# A nanobody against a Terrisporobacter thioredoxin

The target was a thioredoxin from Terrisporobacter sp., a member of a family of small redox proteins. The site spanned two helices, a strand and nearby loops.

Target sequence: MAKILNDSEFYRGIKDVDKLTVIDFFAVWCGPCKMLTPIFESLSKEMITEVTFGKIDIDRSFEIAEAYEIVSVPTMVMFRNGVEVDRIVGFVPKDQIKSKIKAHL

Starting nanobody: QVQLVESGGGLVQPRGSLRLSCAASGFTGRILSMSWYRQAPGKEREMVSTIFILIGLTNYSDSVKGRFTISRDNAKNTVYLHMNSLKPEDTAVYYCNALSRYENPWGQGTQVTVSS

Structure prediction before any mutation:
């Protein structure tokens, strides 16, 4: 299950990590975010050995969301070695998410 | 171009103090965090302290809590490591690391030697 991270866990989860990390920036009031949740969970189980998955609630981690210029939800941001390497803005089908992730493996 | 320059290392007696500096330049975006790591001979590099600039959070390894303090100068993009009560076990090369959205550079390191 992809964990909802606090600020400290987020920074520790991306810093010094060579493994690709995908963070779903979401809000509890967001309908499309709710639709993405089961897809994100499915991917997290399918790709557990290759990719680390986590979630950030933008209302709880406002400064992190601002630092990564999250202007709409959901937004999935991909990290390698602490830096952003790609992102997906808005809801997209599972196959598109998986293809984007695989391009960075 | 992105650079991190460490300074302030040297030879110091046990229970002594030292202040390391790391000056950052050439970043194209906000610096999100700055960190100190250290590596003793024959050991793996380890985190010493991190300051998460935008959220005002500091973090310390258990081995340095209460003895070391990380701080920053907002005007200069410079981070300091104030090291007090130094022990021979603190002998290492100390590296500065910075994180922005797209960049995660390392400095070249500064040697700290605590004599026995």
């Amino acid at each position: 299950m992809a964990k909802i991270l606090n600020d400290s866990e987020f920074y520790r989860g991306i810093k010094d990590v060579d493994k690709l990390t995908v963070i779903d920036f979401f809000a509890v009031w967001c309908g499309p975010c709710k639709m993405l949740t089961p897809i994100f969970e499915s991917l997290s189980k399918e790709m557990i050995t290759e990719v680390t998955f986590g979630k950030i609630d933008i209302d709880r981690s406002f400064e992190i969301a601002e630092a990564y210029e999250i202007v709409s939800v959901p937004t999935m941001v991909m990290f390698r070695n602490g830096v952003e390497v790609d992102r997906i803005v808005g809801f997209v089908p599972k196959d598109q998410i998986k293809s984007k992730i695989k391009a960075h493996l | 171009q992105v650079q991190l320059v460490e300074s302030g290392g040297g030879l110091v007696q046990p229970r002594g103090s030292l202040r390391l500096s790391c000056a950052a330049s050439g970043f194209t975006g906000r610096i999100l965090s700055m960190s100190w790591y250290r590596q003793a001979p024959g050991k793996e590099r380890e985190m010493v302290s991190t300051i998460f600039i935008l959220i005002g959070l500091t973090n310390y390894s258990d081995s340095v809590k209460g003895r070391f303090t990380i701080s920053r100068d907002n005007a200069k993009n410079t981070v300091y490591l104030h090291m007090n009560s130094l022990k021979p076990e603190d002998t290492a090369v100390y590296y500065c690391n910075a994180l922005s959205r797209y960049e995660n550079p390392w400095g070249q390191g500064t040697q700290v030697t605590v004599s026995s």

Numbering runs sequentially along each chain, not by an antibody scheme. All structures and outcomes here came from modelling, so treat them as plausible predictions that no experiment has checked. Each variant was made from, and compared with, the best design up to that point, called the working design.

## CDR3 and CDR1

With Y102L included, the binder was predicted to outbind the starting design. This CDR3 position packed against the target's Glu84 as both tyrosine and leucine, so the contact apparently needed no hydroxyl, although that does not explain the gain. Leu102 entered the working design.

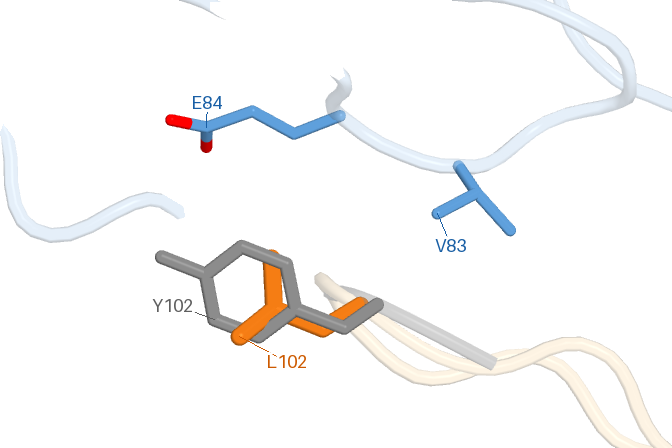
Y102L near the target's Val83 and Glu84, with the old side chain gray, the new one orange and target residues blue. The close-ups each come from a single predicted structure, whose polar contacts are dashed; some don't hold up in repeat predictions, and the text doesn't count them.

The binder with N97D+R101E was a far weaker predicted hit and had no reliable docking position. Its Asn97 had hydrogen-bonded to the target's Lys15. Its Arg101 had packed on the target's Tyr68, formed salt bridges with Glu69 and Glu84, and made a backbone hydrogen bond to Glu84. An acid between those glutamates was probably repelled, though N97D may have contributed.

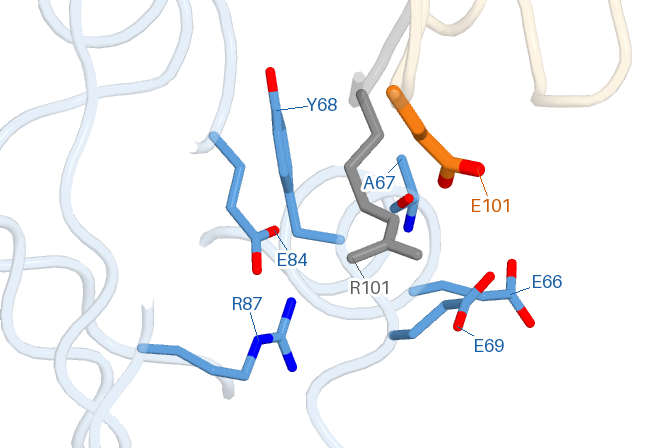
R101E laid onto the earlier pose, beside the target's Tyr68, Glu69, Glu84 and Arg87.

The binder bearing S33G+E103P fell far short of the working design in the model, with no dependable pose. Its Ser33 had only grazed the target's Lys15, and its Glu103 the target's Val83, so lost contacts explain little. Glycine loosens a backbone and proline constrains it, and either could have disturbed a loop.

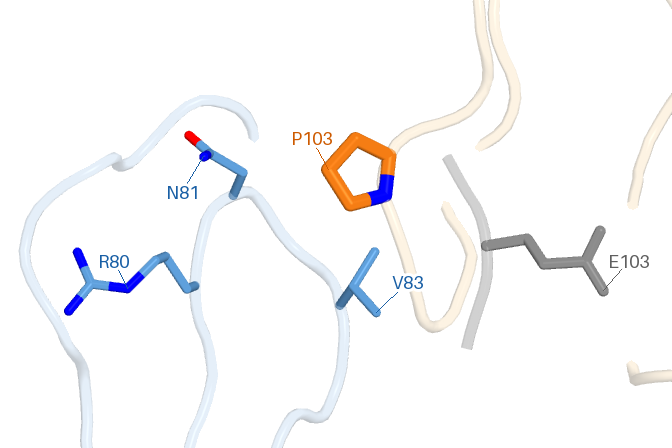
E103P laid onto the earlier pose, near the target's Arg80, Asn81 and Val83.

Introducing G29H+S33I+L54D improved predicted binding. The binder's Ile33 packed on the target's Tyr11 and Lys15, plausibly because it offered more nonpolar surface than serine. His29 just reached the target's Glu69, and Asp54 stayed as marginal as the leucine before it. The binder's Leu32 gained packing on the target's Ala67, while Ile55 lost it on Tyr11. All three substitutions were kept, with their separate effects unknown.

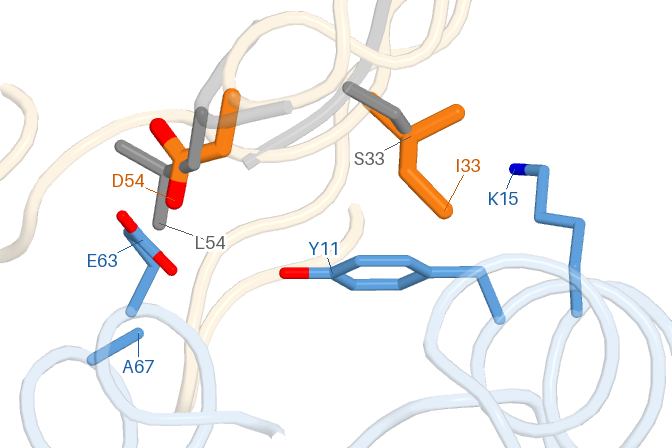
L54D and S33I with the target's Tyr11, Lys15, Glu63 and Ala67.

## The target's acidic patch and adjoining loop

In the R30Q+S35A+R101D variant, predicted binding was far weaker, and no pose could be trusted. The binder's Arg30 had packed on the target's Ala67, and its Ser35 had brushed Lys15. Another acid facing the target's Glu69 and Glu84 was the likeliest problem, but the substitutions were not separated.

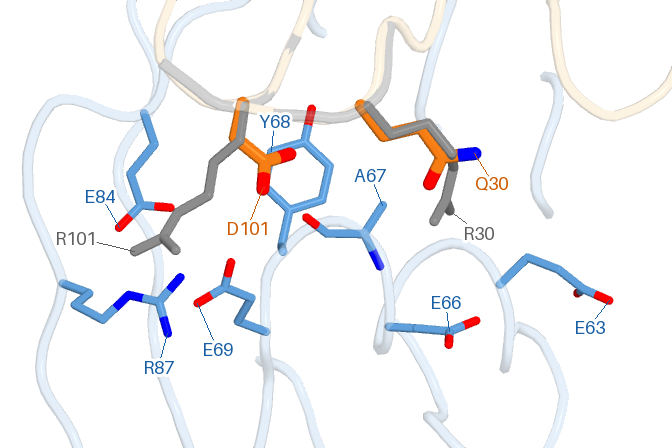
R101D and R30Q laid onto the earlier pose, with target residues including Ala67, Glu69 and Glu84.

The S35D+R101Q variant was predicted to bind far worse, also without a credible pose. Glutamine at binder position 101 could donate hydrogen bonds but not form salt bridges, so simply avoiding a negative charge there may not have been enough. Asp35, which put a new charge near the target's Lys15, was another possible cause.

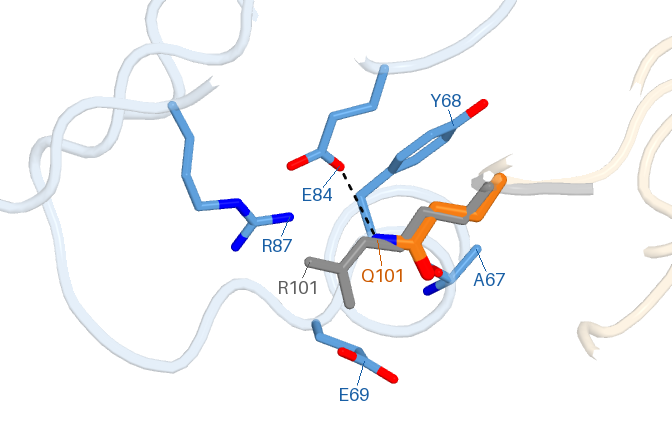
R101Q beside the target's Tyr68, Glu69, Glu84 and Arg87.

With I33P+S100T+R101K included, the binder was expected to trail the working design badly, and its placement was uncertain. Lysine kept the charge at 101 but lacked arginine's broad, flat guanidinium group. However, proline also replaced the isoleucine that had packed on the target's Tyr11 and Lys15, and Thr100 changed a light contact with Gly82, so this was no clean test of lysine.

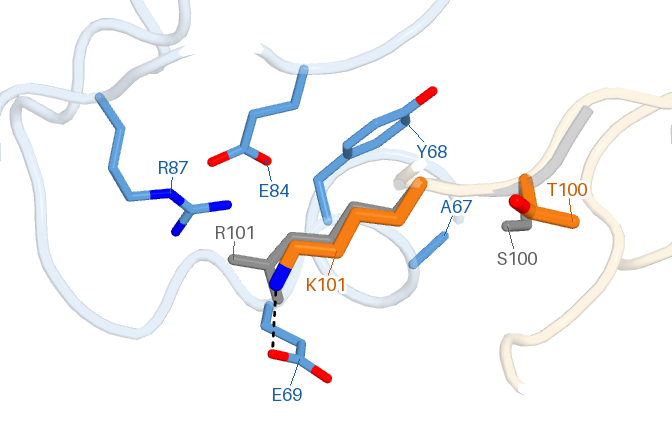
R101K and S100T near the target's Tyr68, Glu69 and Glu84.

The binder with N104Y was a far weaker hit in the prediction. Its Asn104 had hydrogen-bonded to the backbone of the target's Asn81 and packed on Val83. Tyrosine packed on the target's Lys15, Asn81 and Gly82 but lost that bond. Three other binder-to-target contacts also went: Ile33 with Lys15, Tyr37 with Asp16, and Ile55 with Asp7. The bulky ring probably nudged the interface out of place.

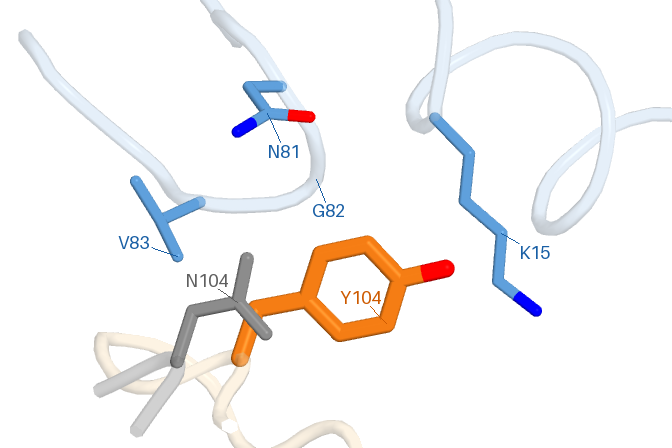
N104Y among the target's Lys15, Asn81, Gly82 and Val83.

## The CDR2 side and the edges of the site

The binder bearing F52Y+L102F outperformed the working design in the model. Its residue 52 still packed on the target's Tyr11 and residue 102 on Glu84, while Ile55 regained contact with Tyr11. A slightly closer fit is possible, but these contacts do not show which substitution helped. Both were carried forward.

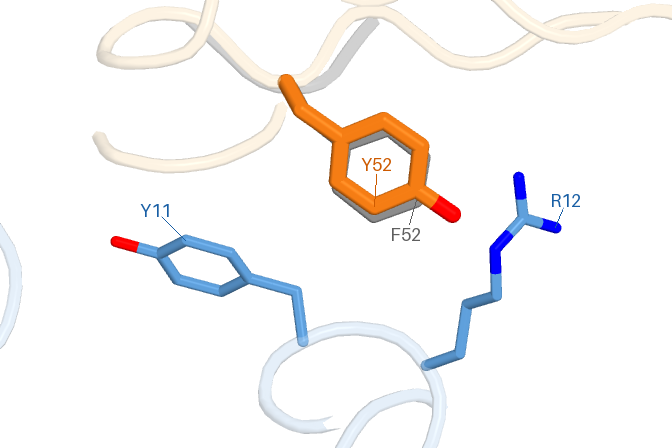
F52Y beside the target's Tyr11 and Arg12.

Introducing H29Y+R30Y+S100T brought a decline in predicted binding. Neither new tyrosine held a steady contact, whereas the binder's His29 had grazed the target's Glu69 and its Arg30 had packed on Ala67. Thr100 stayed peripheral. The binder's Asp54 gained packing on the target's Tyr11, but Leu32 left Ala67 and Tyr37 lost its hydrogen bond to Asp16. The extra rings seemed to find nothing to rest on.

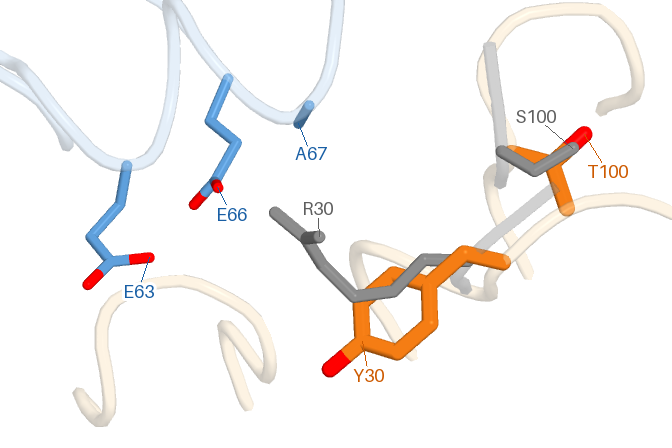
R30Y and S100T with the target's Glu63, Glu66 and Ala67.

In the D54N+L99I variant, predicted binding was stronger, and it became the working design. The binder's Asp54 had hardly met the target, but Asn54 packed on its Tyr11 and Glu63 and hydrogen-bonded to Tyr11 and the Glu63 backbone. A neutral amide, which can donate hydrogen bonds, plausibly suited this spot better than an acid or the original leucine.

Ile99 packed on the target's Gly82 as leucine had. The target's Lys15 meanwhile lost its hydrogen bond to the binder's Asn97, gained one to Tyr37, and picked up packing from Thr50 and Tyr52. Either substitution could have driven the improvement.

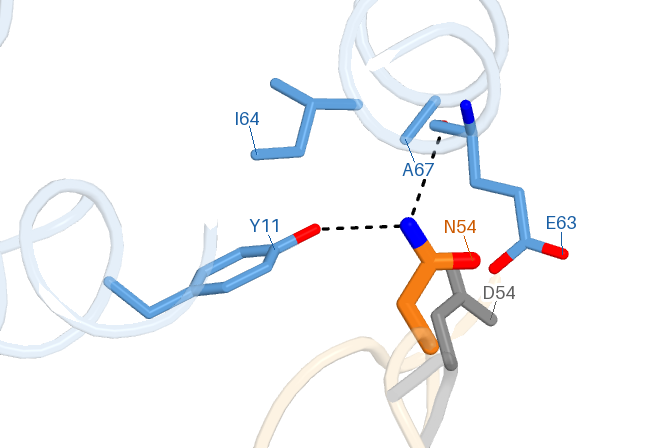
D54N with the target's Tyr11, Glu63, Ile64 and Ala67.

The L57S variant was predicted to bind about as well as the working design and was not adopted. By then the binder's Leu57 only skimmed the target's Ser8 and Arg12, and serine made no lasting contact. This edge apparently contributed little.

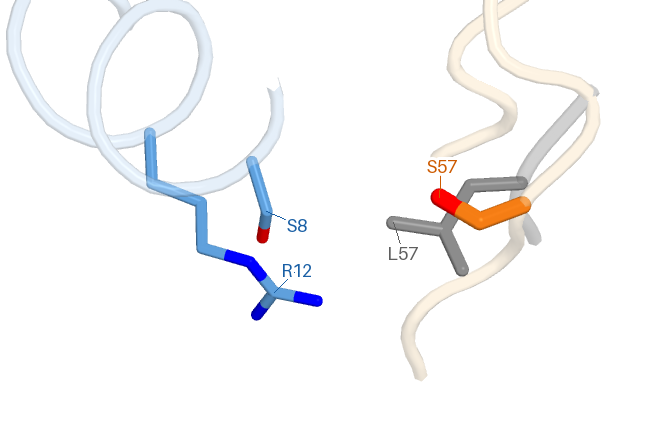
L57S near the target's Ser8 and Arg12.

## Around the target's Tyr11 and Lys15

With Y52D included, the binder was expected to fall far behind the working design. Its Tyr52 had packed on the target's Tyr11 and Lys15; aspartate kept only Tyr11 and formed no salt bridge with the lysine. The binder's Thr50 also lost Lys15, and its Asn54 lost both bond and packing to Tyr11. Since phenylalanine had also served at 52, an aromatic ring probably supported this whole cluster.

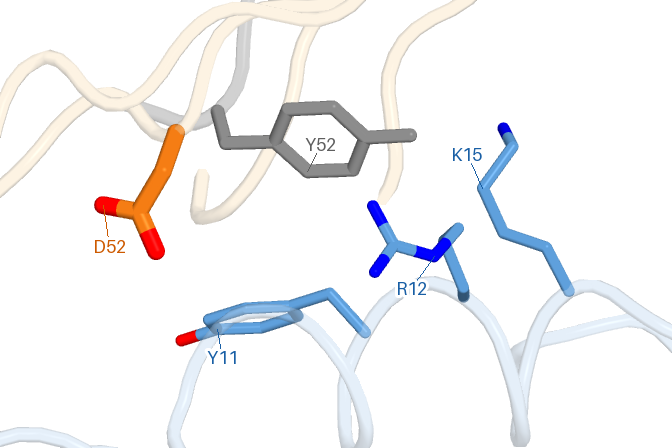
Y52D with the target's Tyr11, Arg12 and Lys15.

The binder with T50Q+E103I was a far weaker computed hit. Its Gln50 still packed on the target's Lys15, but Tyr52 no longer did, and Ile103 touched the target's Val83 as faintly as glutamate had. The longer glutamine may have crowded the lysine, though so small a change in contacts does not fully explain the drop.

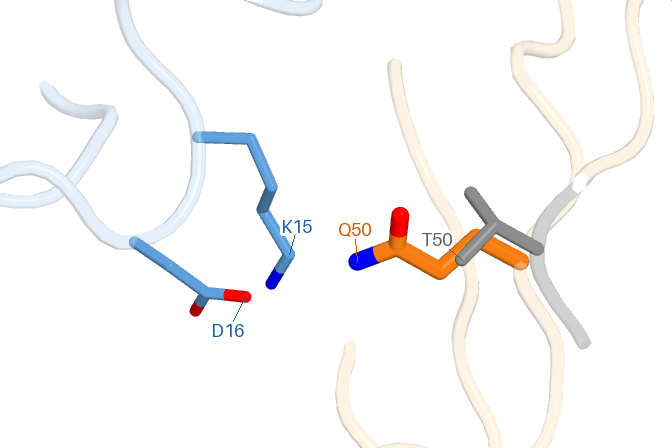
T50Q beside the target's Lys15 and Asp16.

The binder bearing I33D+I99L was predicted to underperform the working design by a wide margin. Asp33 formed a salt bridge with the target's Lys15 but gave up packing on Tyr11, and the binder's Leu32 lost Ala67. Leu99 still packed on the target's Gly82. Lys15 returned to the binder's Asn97 and left Tyr37 and Thr50, reversing much of the shift seen with D54N+L99I and hinting that position 99 influenced it. The new salt bridge did not make up for the losses.

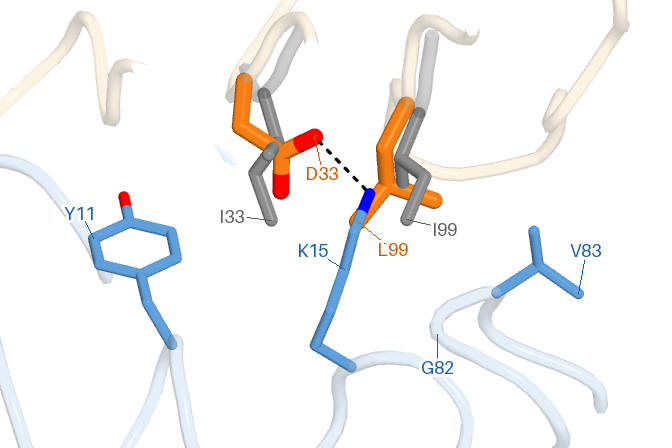
I99L and I33D with the target's Tyr11, Lys15, Gly82 and Val83.

## The face around the target's Tyr68 and Glu69

Introducing L32I+R101G caused a steep decline in predicted binding and changed the pose. The binder's Leu32 had packed on the target's Ala67 and Tyr68, whereas Ile32 met Glu69. Gly101, with no side chain for salt bridges, just brushed the target's Arg87, Ile88 and Val89. Losing the arginine probably freed the binder to shift, although L32I may have played a part.

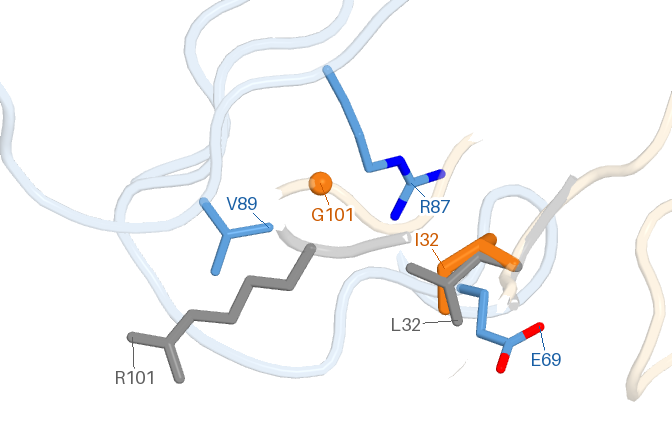
R101G and L32I with the old binder laid onto the new pose, near the target's Glu69, Arg87 and Val89.

In the R101D variant, predicted binding was far weaker, and no reliable pose emerged. This substitution isolated the position. The binder's Arg101 had packed on the target's Tyr68, Glu69 and Glu84 and formed salt bridges with both acids, despite the like charge of the target's Arg87 nearby. Aspartate was shorter and oppositely charged. Together with the other replacements, this suggested that both reach and charge mattered.

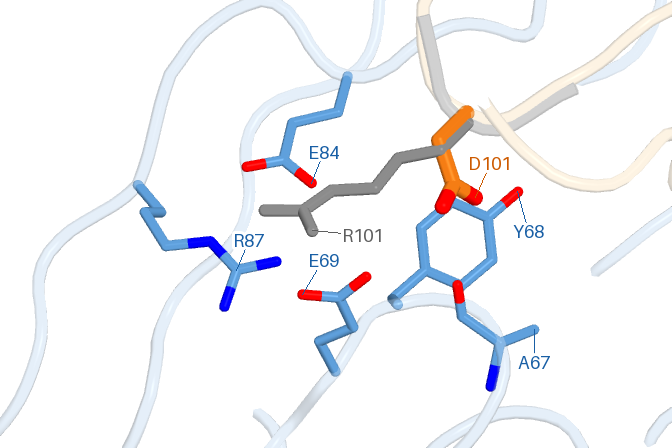
R101D laid onto the earlier pose, beside the target's Tyr68, Glu69, Glu84 and Arg87.

## The whole interface

The best design overall was the D54N+L99I variant, which differed from the start by G29H+S33I+F52Y+L54N+L99I+Y102F. It was predicted to bind far better than the starting nanobody, with a confidently modelled interface.

Final nanobody: QVQLVESGGGLVQPRGSLRLSCAASGFTHRILIMSWYRQAPGKEREMVSTIYINIGLTNYSDSVKGRFTISRDNAKNTVYLHMNSLKPEDTAVYYCNAISRFENPWGQGTQVTVSS

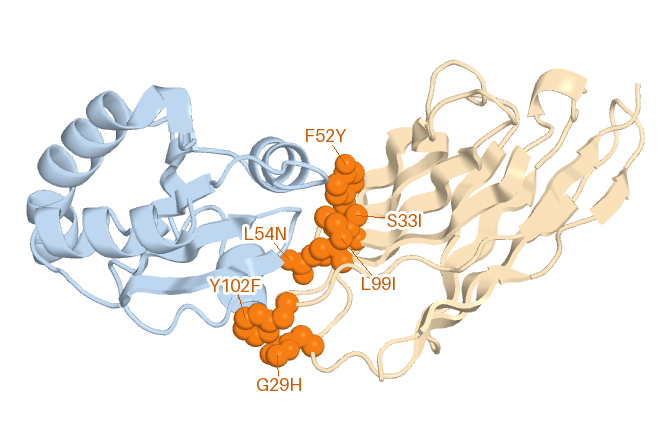
The final complex, with the target pale blue, the binder pale orange and side chains that differ from the start shown as orange spheres.

The predictions favored a binder that held two regions of the target. At the target's Glu69 and Glu84, they favored arginine at binder position 101, flanked by Leu32 on the target's Ala67 and Tyr68 and by Phe102 on Glu84. Nearby, the binder's Ile99 packed on the target's Gly82, and a compact Asn104 bonded to the Asn81 backbone.

Around the target's Tyr11 and Lys15, they favored nonpolar packing from the binder's Ile33, Ile55 and an aromatic residue at 52, with a small Thr50 alongside. Neutral polar groups supplied the hydrogen bonds: the binder's Asn54 to the target's Tyr11 and Glu63 backbone, Ser35 to Lys15, and Tyr37 to Lys15 and Asp16.

They disfavored replacing Arg101, putting a bulky ring at 104, and trading packing for an acid near the target's Lys15. Variants with proline at binder position 33 or 103 also fared poorly, though always alongside other substitutions, while position 57 appeared tolerant.